Refining a minibinder against a NusB/RsmB/TIM44 domain-containing protein

The target was a NusB/RsmB/TIM44 domain-containing protein from the Microgenomates group, possibly a single domain of a longer chain, and the starting design was a helical minibinder of 67 residues. All structures and binding outcomes here were computed, and none was checked by experiment.

Target sequence: MSDQRHEHREELLRDLFACTFNGLHTERIENVKNLEHIKEILTELTDLDLIIQASAPERSLTEINKVDLAIMRLIMFESKHADTPPKVLVDEGIELAKEFGSDSSPRFINGVLAQILL

Starting design: MEKTKEELIKIAIEEIDKLSKYRPSIKVTPEAIEGIKKLDKSELKFLLAYVYSQIEEAEKEAEEKKQ

Predicted structure:
């Protein structure tokens, strides 16, 4: 269960990053493995981003590392739509940040997600 | 010791171009190139991981159709 959930989050993370990256355009995501799930996240993106921006007011969303932003969007979407406990979600966000982010990503993600979810 | 940011940018452009031959909706546009050049190394590595996985899927699908 946990390994499959983590692997699935990694797949979703990659797809979400690609769909929000300029030059790949959201209208071209039909070839994305998790298309319907990603469309649901994209529908709520504006609301998710407002919350993220409020919790990290020192930088605009365009200045935030794009992997970090995708992690926060994915984790927050899951917090709203699944029964995953908030502490588990923060830990998973940190784990993704350690795996795919920059050296500063785990600390940044922890600060933002803990503030929002805990 | 690791690939430089410039090396990763070049690889990303090449691999996205390769993917575009399987996925016509994906294009190496001037906007995409400028976006890739602005990414840091962690973002570039993550983009490449996505692109490699998509190429692998596309090659598998193409091979299955030839059978």
């Amino acid at each position: 269960m946990s390994d499959q959930r983590h692997e699935h989050r990694e797949e979703l993370l990659r797809d979400l990053f690609a769909c929000t990256f300029n030059g790949l355009h959201t209208e071209r995501i039909e070839n994305v493995k998790n298309l319907e799930h990603i469309k649901e996240i994209l529908t709520e993106l504006t609301d998710l981003d407002l919350i993220i921006q409020a919790s990290a007011p020192e930088r605009s969303l365009t200045e935030i590392n794009k992997v970090d932003l995708a992690i926060m969007r994915l984790i927050m979407f899951e917090s709203k739509h699944a029964d995953t406990p908030p502490k588990v979600l923060v830990d998973e966000g940190i784990e993704l940040a350690k795996e795919f982010g920059s050296d500063s990503s785990p600390r940044f993600i922890n600060g933002v997600l803990a503030q929002i979810l805990l | 010791m690791e690939k430089t940011k410039e090396e990763l940018i070049k690889i990303a452009i090449e691999e996205i171009d390769k993917l575009s031959k399987y996925r016509p909706s994906i294009k190496v546009t001037p906007e995409a190139i400028e976006g890739i050049k602005k990414l840091d190394k962690s973002e570039l590595k993550f983009l490449l991981a996505y692109v490699y996985s998509q190429i692998e899927e596309a090659e598998k699908e193409a091979e299955e159709k030839k059978q």

In the starting model, the binder lay with its third helix against the target. On that helix, Phe46 sat among the target's Leu13, Arg14, Phe17, Val67 and Phe100, Leu47 rested on Phe17 and Phe21, and Tyr50 lay against Arg14 and Ala18. Near the beginning of the helix, Ser42 hydrogen-bonded to the target's Asn65, while Glu43 ran alongside Asn65, Lys66 and Val67. The binder's Ile36 and Leu39 also touched the target's Phe21, and its Asp40 made another hydrogen bond to Asn65.

Each variant below carried one edit to the binder and was compared with the incumbent, meaning the best design up to that point.

Variant 1. Carrying isoleucine 36 to leucine, the binder was predicted to form a weaker interaction with the target than the incumbent did. Ile36, in the second helix, had packed against the target's Phe21, and with leucine the complex could not be modeled with confidence. The two side chains have the same size and similar hydrophobicity, but isoleucine branches nearer the backbone, so the fit against this ring may have depended on shape. The starting design remained the incumbent.

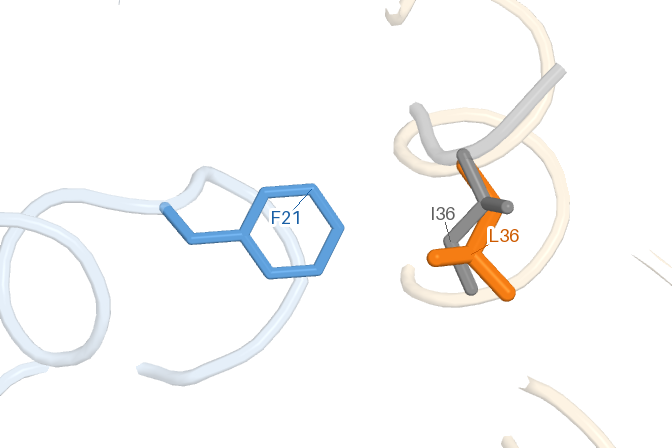
Isoleucine 36 to leucine beside the target's Phe21, with the old side chain in gray, the new one in orange and target residues in blue. These views use one predicted model apiece and draw its polar contacts as dashes; the text goes by what most predictions agree on, which may be fewer bonds.

Variant 2. The modeled complex suggested that leucine 47 to isoleucine loosened binding relative to the incumbent. Leu47, in the third helix, had lain against the target's Phe17 and Phe21, whereas the variant had no reliable placement from which to read contacts. Moving the branch toward the backbone may have spoiled the fit against the rings, and isoleucine is also somewhat less comfortable in a helix. Leucine was retained.

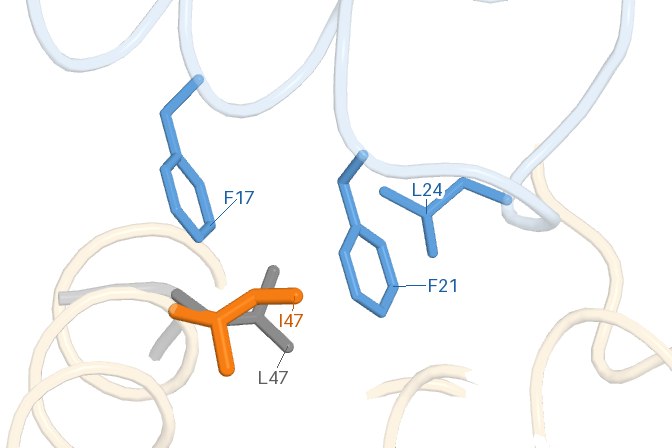
Leucine 47 to isoleucine, with the target's Phe17, Phe21 and Leu24.

Variant 3. With alanine 49 to serine in place, the target was predicted to be engaged better than by the incumbent. This third-helix position only grazed the target's Arg14, both before and after the edit. A small hydroxyl group is a reasonable neighbor for a charged arginine, but no new hydrogen bond appeared, so the contacts left the gain unexplained. The Ser49 design became the incumbent.

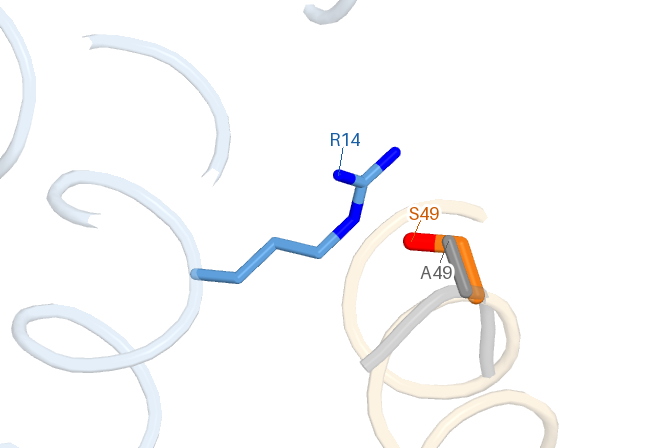
Alanine 49 to serine, near the target's Arg14.

Variant 4. After serine 42 to alanine, the binder was expected to bind far more loosely. Ser42 had hydrogen-bonded to the target's Asn65 and nestled against Gly101 and Ser102, all of them loop residues. The alanine variant yielded no trustworthy model of the complex. Since alanine is serine without its hydroxyl, the likeliest reading was that this group helped fix the beginning of the third helix against the target's loops. Serine stayed.

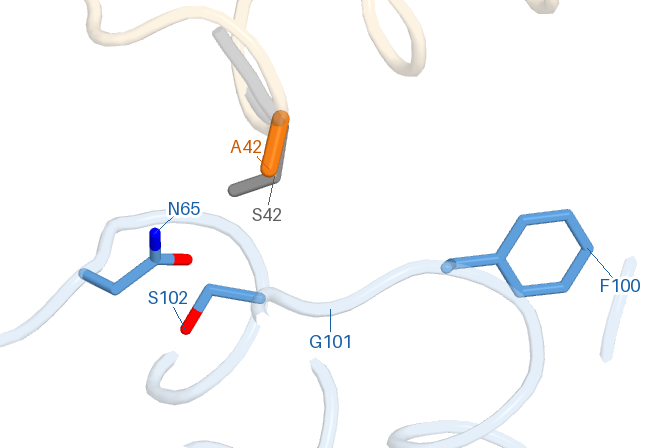
Serine 42 to alanine, with the target's Asn65, Phe100, Gly101 and Ser102.

Variant 5. Carrying aspartate 40 to glutamate, the binder formed a predicted interaction that roughly matched the incumbent's. Asp40, in the loop before the third helix, had hydrogen-bonded to the target's Asn65, and glutamate did the same. Both offer a carboxylate, and the loop apparently had enough freedom to absorb the extra methylene. With no clear gain, the edit was not carried forward.

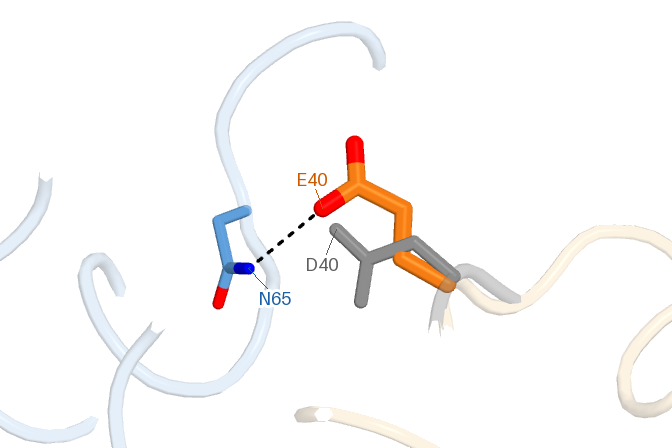
Aspartate 40 to glutamate, beside the target's Asn65.

Variant 6. The modeling suggested that phenylalanine 46 to tryptophan greatly loosened binding compared with the incumbent. Phe46 had occupied the largely hydrophobic pocket formed by the target's Leu13, Arg14, Phe17, Val67 and Phe100. With tryptophan, no dependable binding arrangement emerged. Its rigid double ring was probably too large for a site enclosed on so many sides, and the edit was dropped.

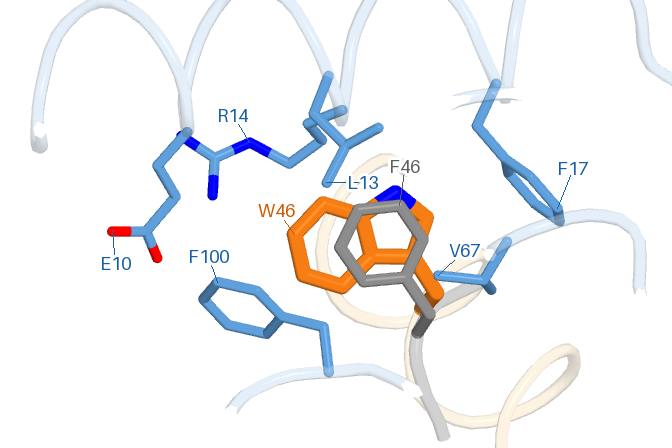
Phenylalanine 46 to tryptophan, among the target's Glu10, Leu13, Arg14, Phe17, Val67 and Phe100.

Variant 7. With phenylalanine 46 to methionine in place, the modeled binder engaged the target better than the incumbent did. Methionine touched the same target residues as phenylalanine had: Leu13, Arg14, Phe17, Val67 and Phe100. Nearby, the binder's Glu43 picked up packing against the target's Phe17, and Ser49 now rested properly on Arg14. A slim, flexible hydrophobic chain may have adapted to the pocket and let the helix settle closer, which would also fit the result with bulky tryptophan. Met46 joined Ser49 in the new incumbent.

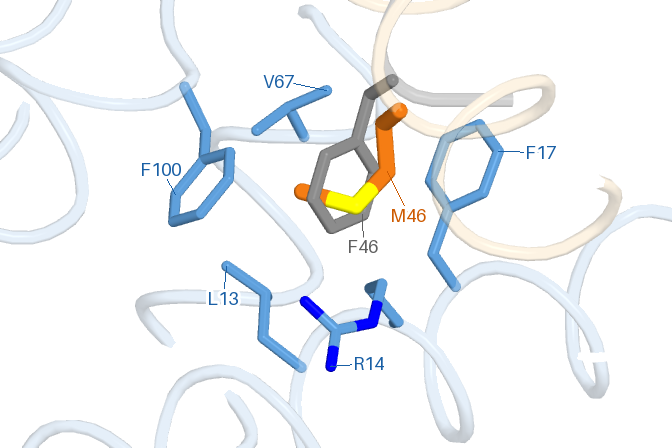
Phenylalanine 46 to methionine, among the target's Leu13, Arg14, Phe17, Val67 and Phe100.

Variant 8. After methionine 1 to proline, the binder was expected to bind about as before. Neither residue made lasting contact with the target from this position at the tip of the chain. Proline restricts the backbone, but that presumably mattered little at a terminus outside the interface. The incumbent was unchanged.

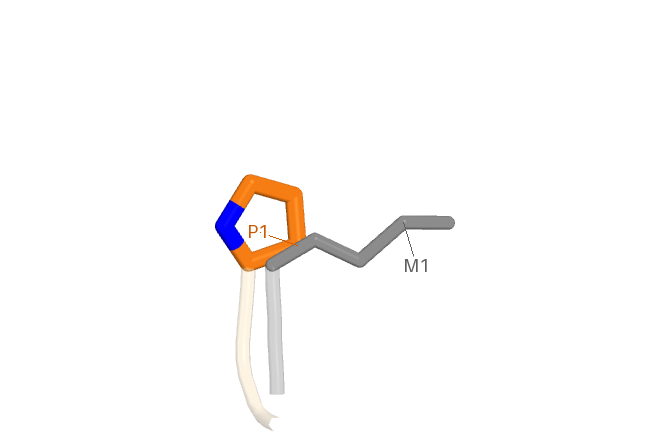
Methionine 1 to proline, with no target residue near enough to be drawn.

Variant 9. Carrying glutamate 43 to glycine, the binder had a weaker predicted interaction than the incumbent. Glu43 had packed along the target's Phe17, Asn65, Lys66 and Val67 and hydrogen-bonded to the backbone of Lys66. Glycine merely brushed Phe17 and Val67, although the binder's Leu39 gained contact with Phe17. That addition apparently could not make up for the lost packing and hydrogen bond, and glycine's flexibility may also have softened the helix. Glutamate was kept.

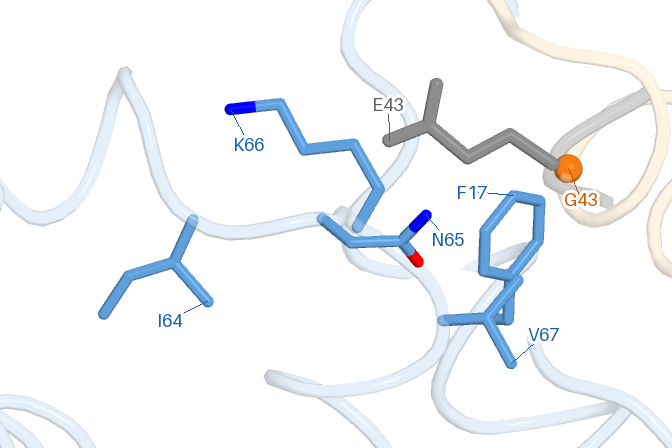
Glutamate 43 to glycine, with the target's Phe17, Ile64, Asn65, Lys66 and Val67.

Variant 10. The calculation suggested that glutamate 43 to tyrosine made binding much looser than the incumbent's. In place of glutamate's packing and its bond to the target's Lys66 backbone, there was no convincing docked structure. A broad, stiff ring probably could not follow the path of the slender glutamate. Tyrosine did more harm than removing the side chain altogether, which hinted at crowding, and it was discarded.

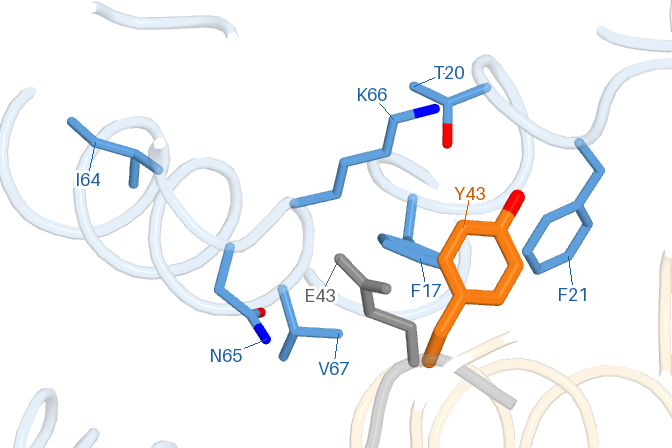
Glutamate 43 to tyrosine, with the target's Phe17, Thr20, Phe21, Ile64, Asn65, Lys66 and Val67.

Variant 11. With glutamate 43 to arginine in place, the target was predicted to be engaged far worse than by the incumbent. Again the binder's position on the target was too uncertain to interpret. Arginine is longer than glutamate, and its tip donates hydrogen bonds where a carboxylate accepts them. It would also bring a positive charge close to the target's Lys66. Any of these differences could have contributed, and the incumbent stood.

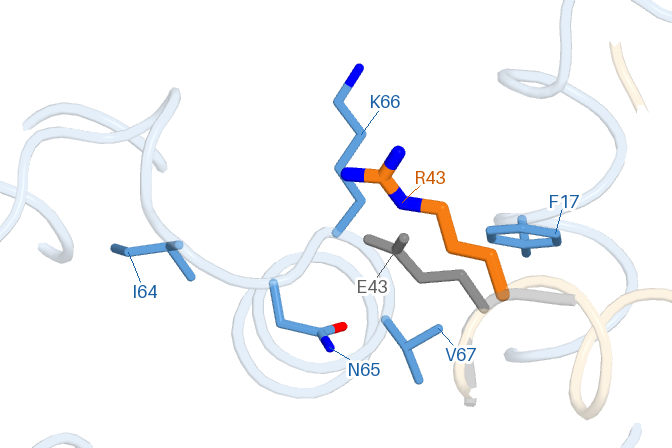
Glutamate 43 to arginine, with the target's Phe17, Ile64, Asn65, Lys66 and Val67.

Variant 12. After glutamate 43 to aspartate, the binder was expected to bind much more loosely. Aspartate still packed on the target's Phe17 and Lys66 and kept the bond to the Lys66 backbone. Against Asn65 and the Val67 backbone it formed hydrogen bonds, where glutamate had only packed. These contacts did not account for so large a loss, though the shorter chain may have reached its partners only by pulling the helix out of position. Negative charge and extra hydrogen bonds were evidently not enough, and Glu43 remained.

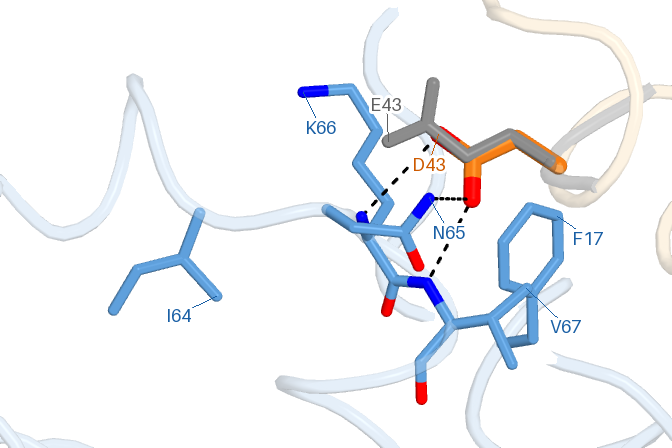
Glutamate 43 to aspartate, with the target's Phe17, Ile64, Asn65, Lys66 and Val67.

Variant 13. Carrying tyrosine 50 to tryptophan, the binder was predicted to interact more strongly than the incumbent. In the incumbent, Tyr50 lay on the target's Arg14, Asp15 and Ala18. Tryptophan preserved that packing, extended it to Thr26 and added a hydrogen bond to Asp15. The indole ring offers both a wide surface and an NH donor, which plausibly suited this partly polar patch, and there seemed to be room for it. Trp50 was carried forward with Met46 and Ser49.

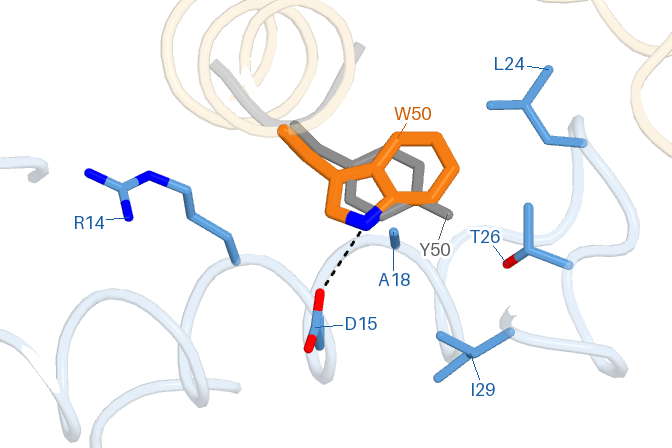
Tyrosine 50 to tryptophan, with the target's Arg14, Asp15, Ala18, Leu24, Thr26 and Ile29.

Variant 14. The modeled complex suggested that glutamate 63 to alanine left binding essentially unchanged from the incumbent. This position lay near the far end of the third helix, where neither side chain held any persistent contact with the target. Both residues suit a helix, and the lost charge seemed too remote to matter. The edit was not adopted.

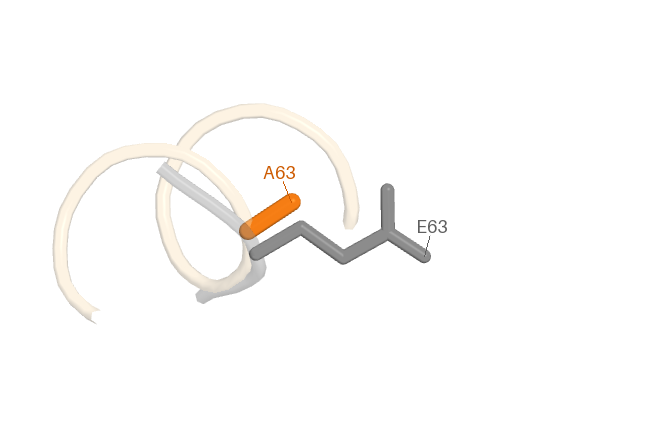
Glutamate 63 to alanine, with no target residue close enough to appear.

Variant 15. With isoleucine 16 to leucine in place, predicted engagement of the target was about as good as the incumbent's. Both side chains, projecting from the first helix, packed on the target's Leu24, and in the variant the binder's Ala32 also touched the target's Gly23. This hydrophobic contact appeared tolerant of either branching pattern, and the added touch brought no clear benefit. Isoleucine was retained.

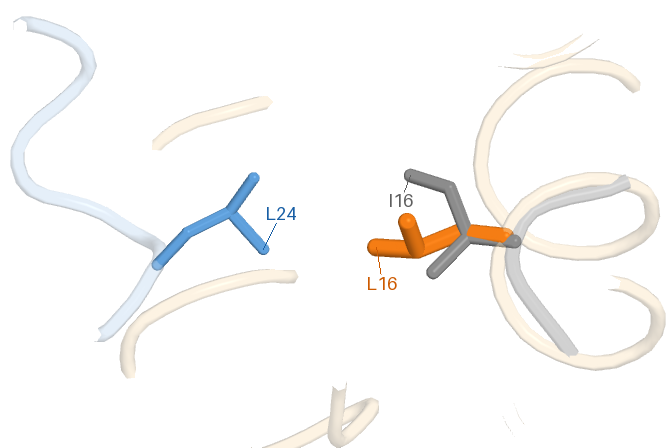
Isoleucine 16 to leucine, beside the target's Leu24.

Variant 16. After methionine 46 to tryptophan, the binder was expected to bind far more loosely. Met46 had fitted among the target's Leu13, Arg14, Phe17, Val67 and Phe100, while tryptophan once more left the complex without a credible structure. The same result in two backgrounds strengthened the inference that this pocket could not take so large a ring. Methionine stayed.

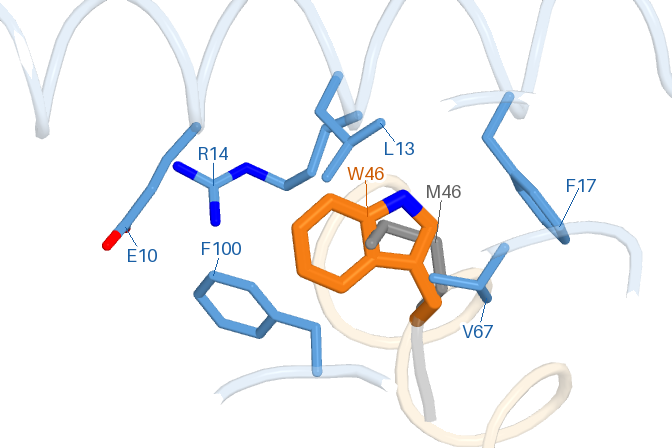
Methionine 46 to tryptophan, among the target's Glu10, Leu13, Arg14, Phe17, Val67 and Phe100.

The best design overall was variant 13, which combined alanine 49 to serine, phenylalanine 46 to methionine and tyrosine 50 to tryptophan. It was predicted to bind far better than the starting design, and its interface was modeled with confidence. Beyond the main patch, the binder's Ser25 hydrogen-bonded to the target's Glu30, and the binder's Glu31 to the target's His25, although no edit tested either contact.

Final design: MEKTKEELIKIAIEEIDKLSKYRPSIKVTPEAIEGIKKLDKSELKMLLSWVYSQIEEAEKEAEEKKQ

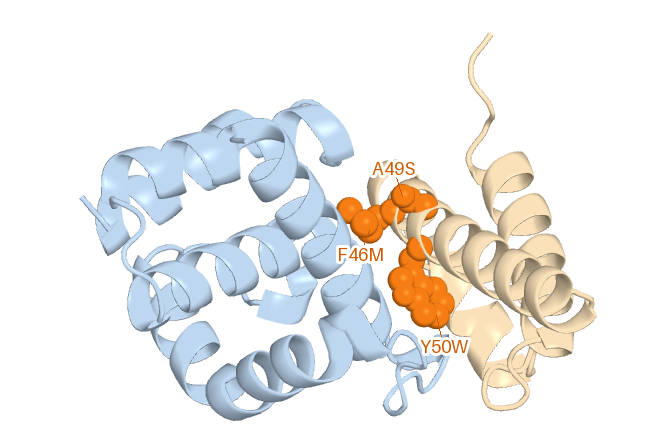
The whole final complex, with the target in pale blue, the binder in pale orange and the side chains that differ from the start as orange spheres.

Against this target, the predictions favored an interface carried by the binder's third helix. Position 46 did best with flexible, hydrophobic methionine in the pocket around the target's Phe17, Val67 and Phe100, whereas position 50 did best with a large ring able to hydrogen-bond to Asp15. Facing the target's Asn65 and Lys66, the models preferred the hydroxyl of Ser42 and the particular length and carboxylate of Glu43, with either acidic residue acceptable at position 40. They also preferred Ile36 and Leu47 to their isomers against the target's Phe21, and serine to alanine at position 49, beside Arg14. The changes they disfavored most were tryptophan at position 46, loss of the hydroxyl at position 42, and tyrosine, arginine or aspartate at position 43, where glycine was also a setback.